# Substitutions in a minibinder against a cyanobacterial cupin

The surface this binder covered was an exposed β-strand, together with neighbouring strands, loops and the N-terminal tail, on a cupin type-2 domain-containing protein from Cyanophyceae. The 71-residue minibinder paired its third strand with that exposed strand and rested its second helix alongside. All structures and binding effects here were computed, and none was measured.

Target sequence: MTAIAPNNATFTTQLKTLIEYPASGVLSKVVLQDKACQYTLFCLAADTDISEHTAPRNATVNVIEGRGILTLEGKEIILEPGVFVFMPGSAPHSLKAEENLAFLLTFSENPKAN

Starting binder: QSKLEIEAEFKRRISELFTEVKVKAEPMSGGQIKVYVAFYDKNGNFNQYDIYPKPSKIDEALESFLKIVSR

Co-folded model of the target and the binder:
Amino acid sequence: MTAIAPNNATFTTQLKTLIEYPASGVLSKVVLQDKACQYTLFCLAADTDISEHTAPRNATVNVIEGRGILTLEGKEIILEPGVFVFMPGSAPHSLKAEENLAFLLTFSENPKAN
Amino acid sequence: QSKLEIEAEFKRRISELFTEVKVKAEPMSGGQIKVYVAFYDKNGNFNQYDIYPKPSKIDEALESFLKIVSR
């Protein structure tokens, strides 16, 4: 279920109950979105990856369970529960899951520096 | 298999279960295809997913996806 958040509406869910790993590969599910932000639960089966790419929006990664490696702007970051990463828009990144890996990814508008 | 053929097949199969199905396939670098899927489930709730198969595994990815969302 994807929640569309109207202004000032509260929304609550238990993210761990939403985790579902495909037999192989990657599945993501939009948990909540509004015009400014999108909150997406990513579920990577062990030994799978997402190839290097960029996105225009800023993003955060909040690791819920499992273990993997985020390569961000050429630097490897170990993903494990509790890890938080901020990725500015246009930063090249790739992911590899060592175990079944789940994280919450939040996209937000990339404000221009002044 | 072209992006239009992928979109049509996913939409056909998912529409057997759900309504107002939208599918969009976009190639990524590294050989993966990002497949966006949106639909209203049996409770009337809107759902949005992405999957990231390689072209050679499109059919397997669709079957895996259907097993997950049909539960």
């Amino acid at each position: 279920m994807t929640a569309i958040a109207p202004n000032n509406a509260t929304f609550t869910t238990q993210l761990k109950t939403l985790i579902e790993y495909p037999a192989s590969g990657v599945l993501s599910k939009v948990v909540l979105q509004d015009k400014a932000c999108q909150y997406t639960l990513f579920c990577l089966a062990a030994d799978t990856d997402i190839s290097e790419h960029t996105a225009p929006r800023n993003a955060t990664v909040n690791v819920i369970e499992g273990r993997g490696i985020l390569t961000l702007e050429g630097k490897e970051i170990i993903l494990e529960p509790g890890v938080f990463v901020f990725m500015p828009g246009s930063a090249p990144h790739s992911l590899k899951a060592e175990e079944n890996l789940a994280f919450l990814l939040t996209f937000s508008e990339n404000p221009k520096a002044n | 298999q072209s992006k239009l053929e992928i979109e049509a097949e996913f939409k056909r199969r998912i529409s057997e279960l759900f309504t107002e199905v939208k599918v969009k396939a976009e190639p990524m670098s590294g050989g993966q295809i990002k497949v966006y899927v949106a639909f209203y489930d049996k409770n009337g709730n809107f759902n949005q997913y992405d999957i990231y198969p390689k072209p050679s595994k499109i059919d397997e990815a669709l079957e895996s996806f259907l097993k997950i969302v049909s539960r």

Each round was compared with the baseline, the best design up to that point, which was initially the starting binder.

## Round 1: Y49D

Binder Y49, on strand 3, lay against target L27 and K29. The bottom line on Y49D was much poorer predicted binding. No reliable pose emerged, probably because a short, charged side chain could not cover that leucine and the lysine's hydrocarbon stem.

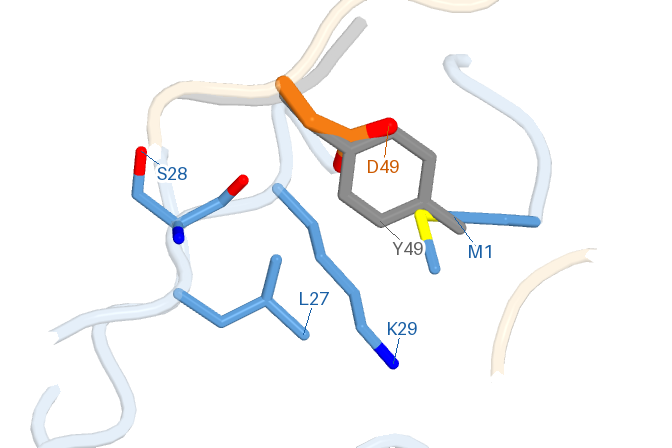
Y49D near target L27 and K29, with the old side chain gray, the new one orange and target residues blue. Only one of the repeated predictions is pictured each time, with dashes for its possible hydrogen bonds; the description keeps to bonds found in a majority of the models.

## Round 2: Q32R

Binder Q32, on strand 2, touched target I50 and hydrogen-bonded to the target's D49 backbone and S51 backbone and side chain. Carrying Q32R, the binder was about unchanged in predicted binding, so the baseline stayed. Arginine kept the D49 and I50 contacts, and new hydrogen bonds elsewhere, to target V26 and K29, may have offset the losses.

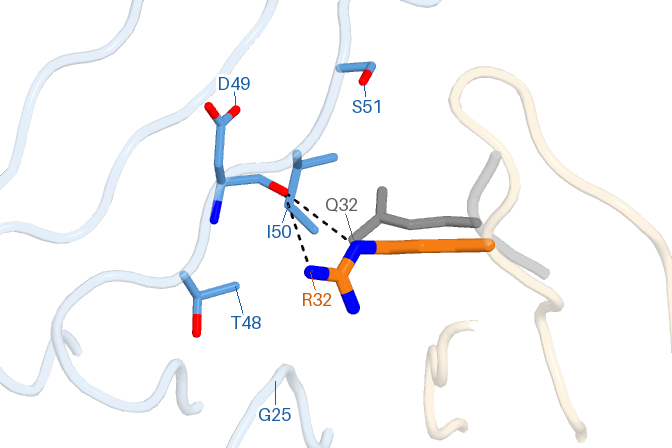
Q32R beside target D49, I50 and S51.

## Round 3: Q32A

Alanine removed the same glutamine's reach toward target D49, I50 and S51. The predicted result of taking on Q32A was a large loss of binding. A32 made no lasting contact, and packing on target P22, L27 and H53 thinned elsewhere. The position apparently needed a longer, polar side chain.

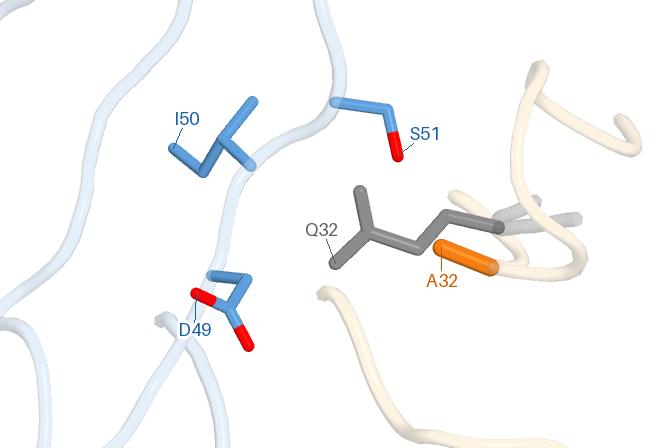
Q32A with target D49, I50 and S51.

## Round 4: Q48F and D50F

On strand 3, binder Q48 paired backbones with target V30, packed against it and hydrogen-bonded to target Q33, while binder D50 paired with target S28. Set against the baseline, the double variant was predicted to bind far worse. Both pairings survived and F50 gained packing on target S28, V30, T40 and F42, but the Q33 bond vanished, as did one to target A23. Neither substitution could be blamed alone.

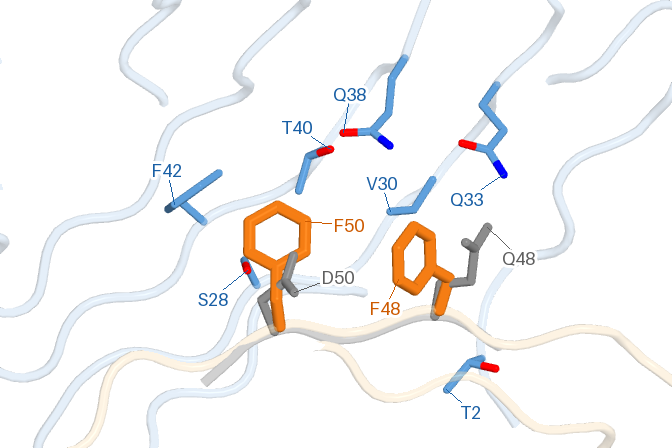
Q48F and D50F among target S28, V30, Q33, T40 and F42.

## Round 5: Y49A

Alanine stripped away the binder ring that covered target L27 and K29. The verdict on Y49A was much weaker modelled binding. Again the binder found no dependable pose, suggesting that losing the ring was damaging even without an added charge.

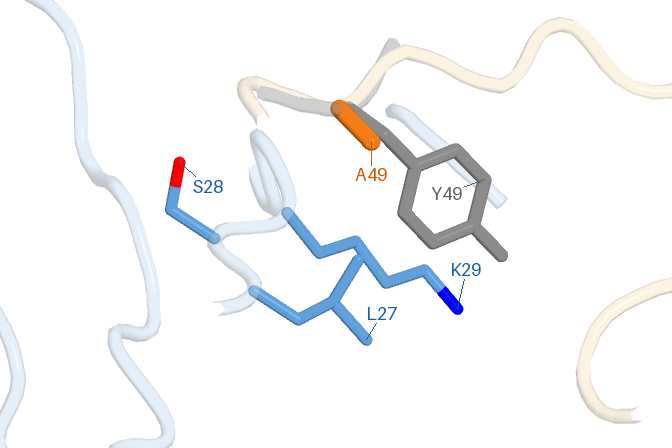
Y49A laid onto the earlier design's pose, near target L27 and K29.

## Round 6: S64F

Binder S64, on helix 2, hydrogen-bonded to the backbone of target A23. With S64F, predicted binding was badly impaired relative to the baseline. The ring reached target Y21 and P22, but the hydrogen bond went and binder I68 lost target P22 and L27. The bulk probably disturbed how the helix sat.

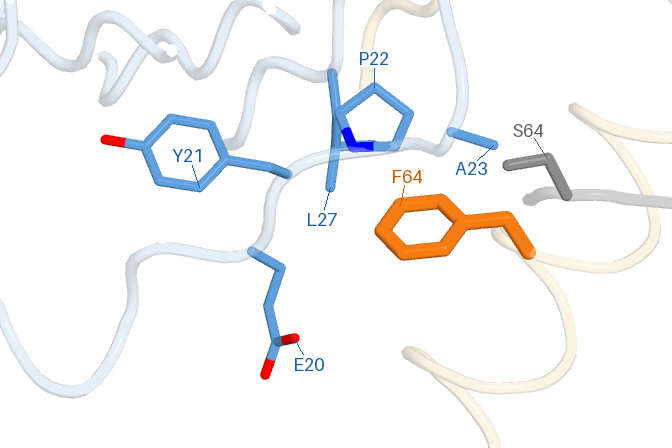
S64F beside target Y21, P22 and A23.

## Round 7: F65R

Binder F65, also on helix 2, rested on target L27. Adopting F65R brought a large computed loss of binding. The complex could not be placed with confidence, plausibly because arginine put a charge into a hydrophobic contact.

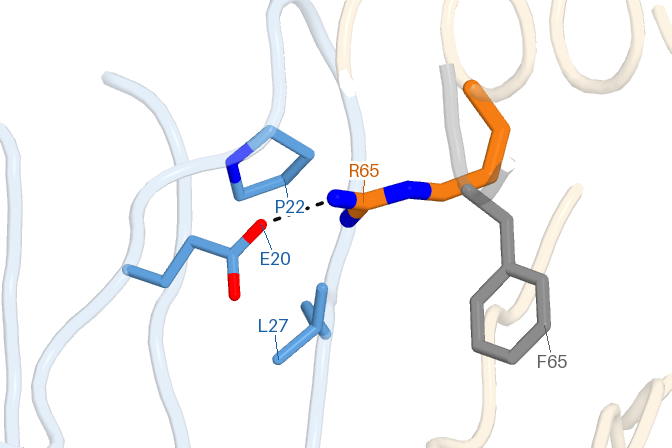
F65R near target E20, P22 and L27.

## Round 8: Q32N

Asparagine shortened the binder amide that engaged target D49, I50 and S51. The variant's modelled binding was judged roughly equivalent, and it was not kept. N32 retained I50 and the S51 backbone, while binder K54 picked up target D49 and S51, perhaps compensating for lost hydrogen bonds.

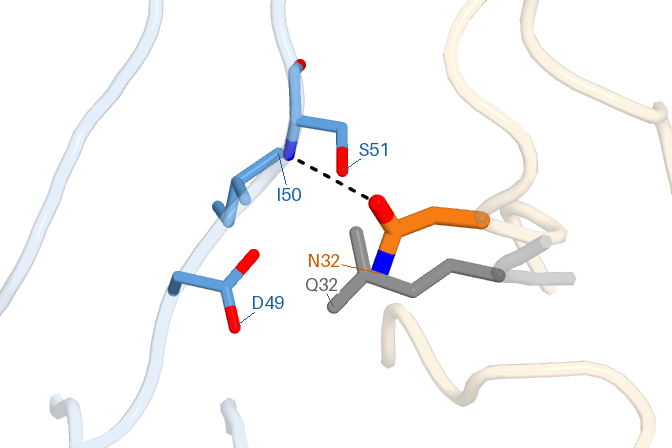
Q32N alongside target D49, I50 and S51.

## Round 9: Q48M

Methionine replaced the binder glutamine that contacted target V30 and Q33. The upshot of Q48M was far poorer predicted binding. Pairing and packing with V30 remained and only the Q33 hydrogen bond disappeared, which pointed to the polar tip as important.

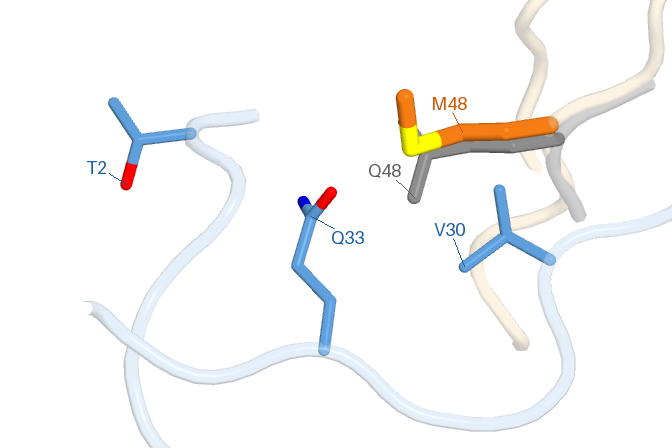
Q48M with target V30 and Q33.

## Round 10: Y52N and I68N

Binder Y52, on strand 3, covered target V26 and F42, and binder I68, on helix 2, touched target E20, P22 and L27. Carrying both asparagines, the binder was severely impaired in computed binding. No trustworthy pose remained. Lost hydrophobic packing was the likely cause, though the two effects could not be separated.

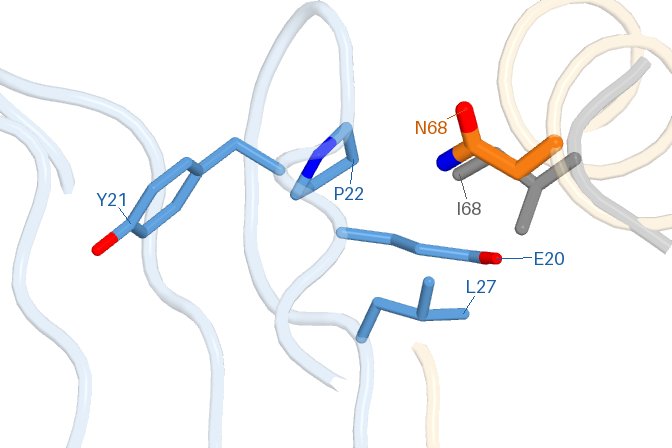
I68N near target E20, P22 and L27.

## Round 11: Y49L

Leucine offered target L27 and K29 a smaller hydrophobic partner than binder Y49. Taking on Y49L was predicted to cost a great deal of binding. L49 met target P22 and L27 in a shifted pose, with binder Q48 and D50 now paired to target S28 and V26. This slip in strand register suggested that tyrosine helped hold the alignment.

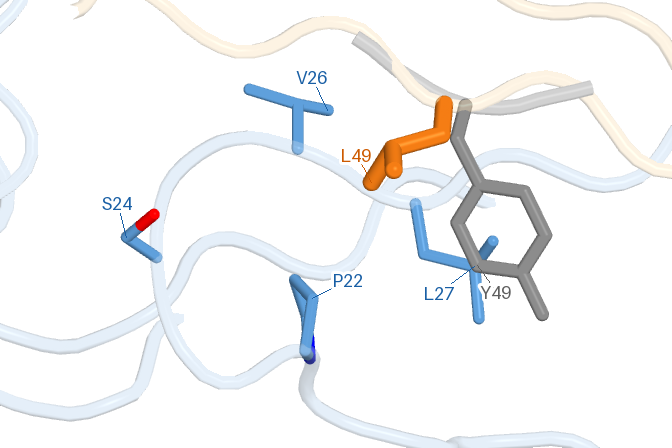
Y49L near target P22 and L27, with the old binder laid onto the new pose.

## Round 12: K24E and Q48E

Binder K24, on strand 1, had no persistent target contact, whereas binder Q48 held target V30 and Q33. Compared with the baseline, the double glutamate variant's predicted binding was far worse. E24 still made no stable contact, and E48 only grazed the target, losing its backbone pairing. Added negative charge may have loosened the strand.

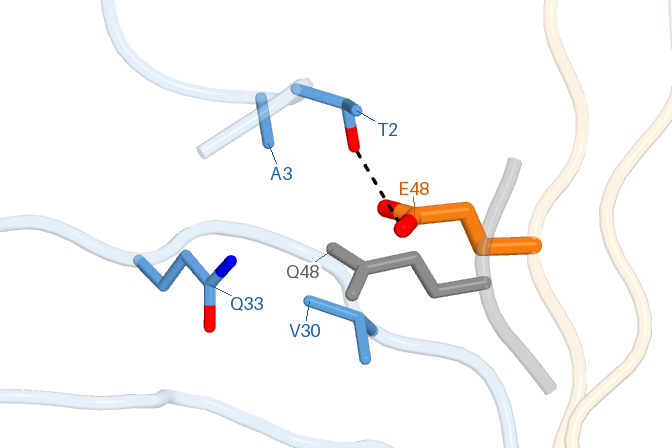
Q48E near target A3, V30 and Q33.

## Round 13: F65L

Leucine replaced the binder ring resting on target L27. The bottom line on F65L was much poorer computed binding. L65 made no sustained contact, and binder Q48 lost its hydrogen bonds to target V30 and Q33. Hydrophobicity apparently was not enough without phenylalanine's size and shape.

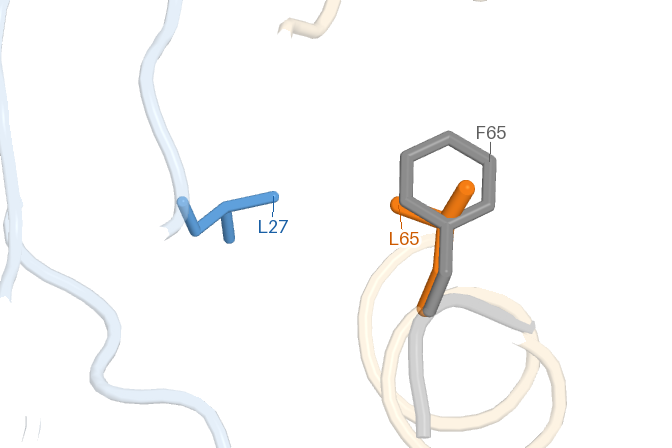
F65L beside target L27.

## Round 14: D50S

Binder D50 met target S28 through backbone pairing. Carrying D50S, the binder improved in predicted binding and became the new baseline. Serine kept the pairing, and the backbone of binder G30 gained a hydrogen bond to target S51. The local contacts did not explain the gain, though removing a charge may have made burial cheaper.

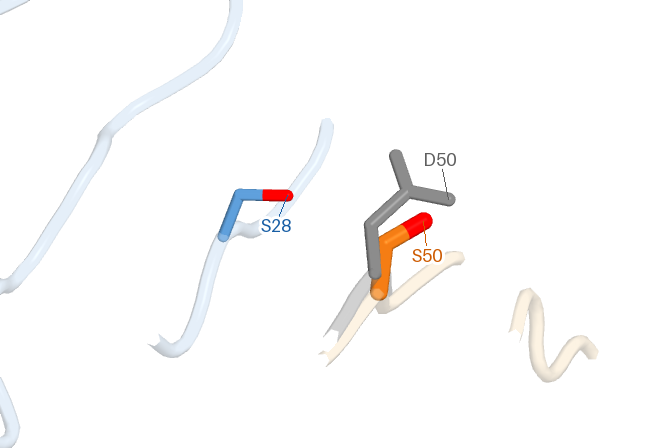
D50S opposite target S28.

## Round 15: N47H and Q48E

Binder N47, on strand 3, only brushed target K29, while binder Q48 engaged target V30 and Q33. Adding N47H and Q48E to the new baseline resulted in a predicted loss of binding. H47 touched target T2, and E48 kept glutamine's contacts while adding target I4, so the contacts left the decline unexplained.

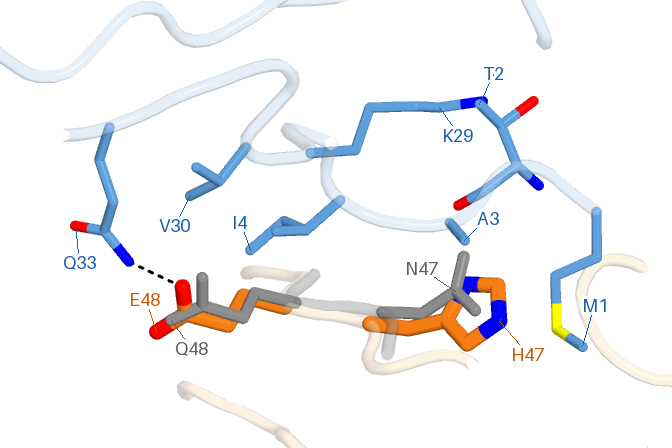
N47H and Q48E among target T2, I4, V30 and Q33.

## Round 16: Q48E

Here the binder glutamine facing target V30 and Q33 was changed alone. The Q48E variant's modelled binding was judged worse than the baseline's. Glutamate kept the same contacts, so the penalty may have come from partly burying a charge. It could also have accounted for the previous round's decline.

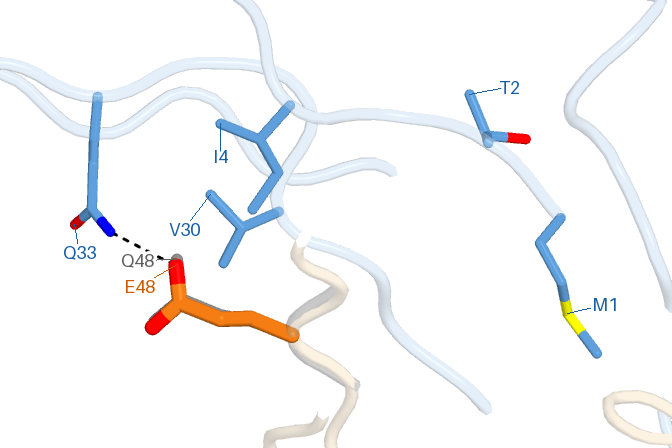
Q48E beside target I4, V30 and Q33.

## Round 17: N47H and P53I

Binder N47 skimmed target K29, and binder P53, further along strand 3, had no regular target partner. The verdict on N47H with P53I was improved predicted binding, and both joined the baseline. H47 lay against target M1 and A3, I53 met target S24, and binder Y52 gained backbone pairing with target V26. Covering the tail or freeing the strand from proline could have helped, but neither substitution was tested alone.

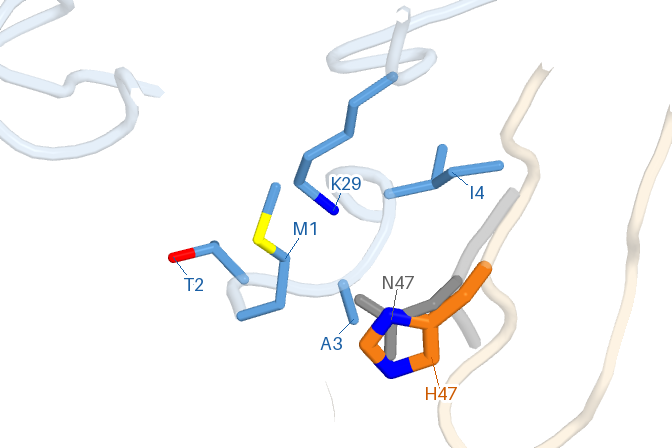
N47H near target M1, A3 and K29.

## Round 18: H47F and I53K

Binder H47 contacted target M1 and A3, and binder I53 contacted target S24. With H47F and I53K, predicted binding was greatly impaired, and the baseline stood. F47 covered target M1, T2 and A3, while K53 hydrogen-bonded to S24. These contacts neither explained the drop nor singled out a cause.

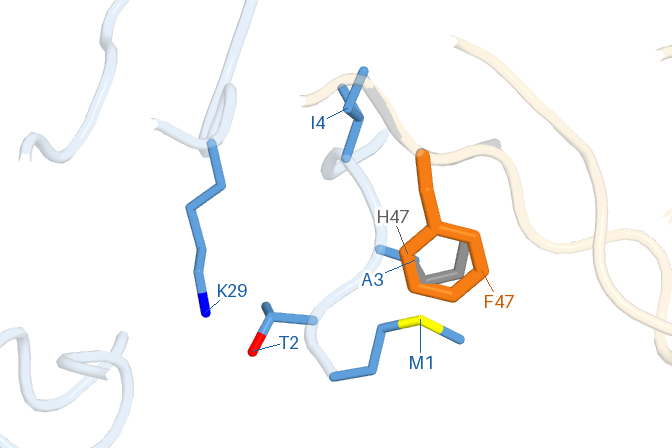
H47F beside target M1, T2 and A3.

## The resulting design: N47H, D50S and P53I

The best design came from round 17. It had a confidently modelled interface and was predicted to bind far better than the start.

Final binder: QSKLEIEAEFKRRISELFTEVKVKAEPMSGGQIKVYVAFYDKNGNFHQYSIYIKPSKIDEALESFLKIVSR

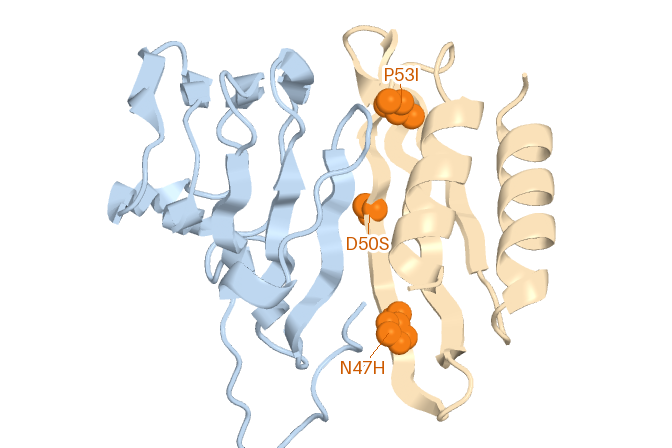
The final complex, with the target pale blue, the binder pale orange and the N47H, D50S and P53I side chains as orange spheres.

## What this target wanted

The predictions favored a strand held in register, with binder Q48, S50 and Y52 paired to target V30, S28 and V26, and binder F46 paired to target I4. Around target L27 they favored aromatics at binder positions 49 and 65, where even leucine fell well short. Binder Y52 and I68 supplied further hydrophobic packing, although they were only tested together.

Elsewhere on the binder, the predictions preferred neutral glutamine at 48, small serines at 50 and 64, and a polar residue at 32 able to reach target I50 and the adjacent backbone, whether glutamine, asparagine or arginine. H47 and I53 were favored as a pair.

The binder changes they argued against were shrinking or charging the aromatic anchors, placing acids at 48 through 50, truncating 32 and adding bulk at 64. Swapping a hydrogen-bonding side chain for a greasy one at 48 or 64 also lowered predicted binding, even when new packing appeared.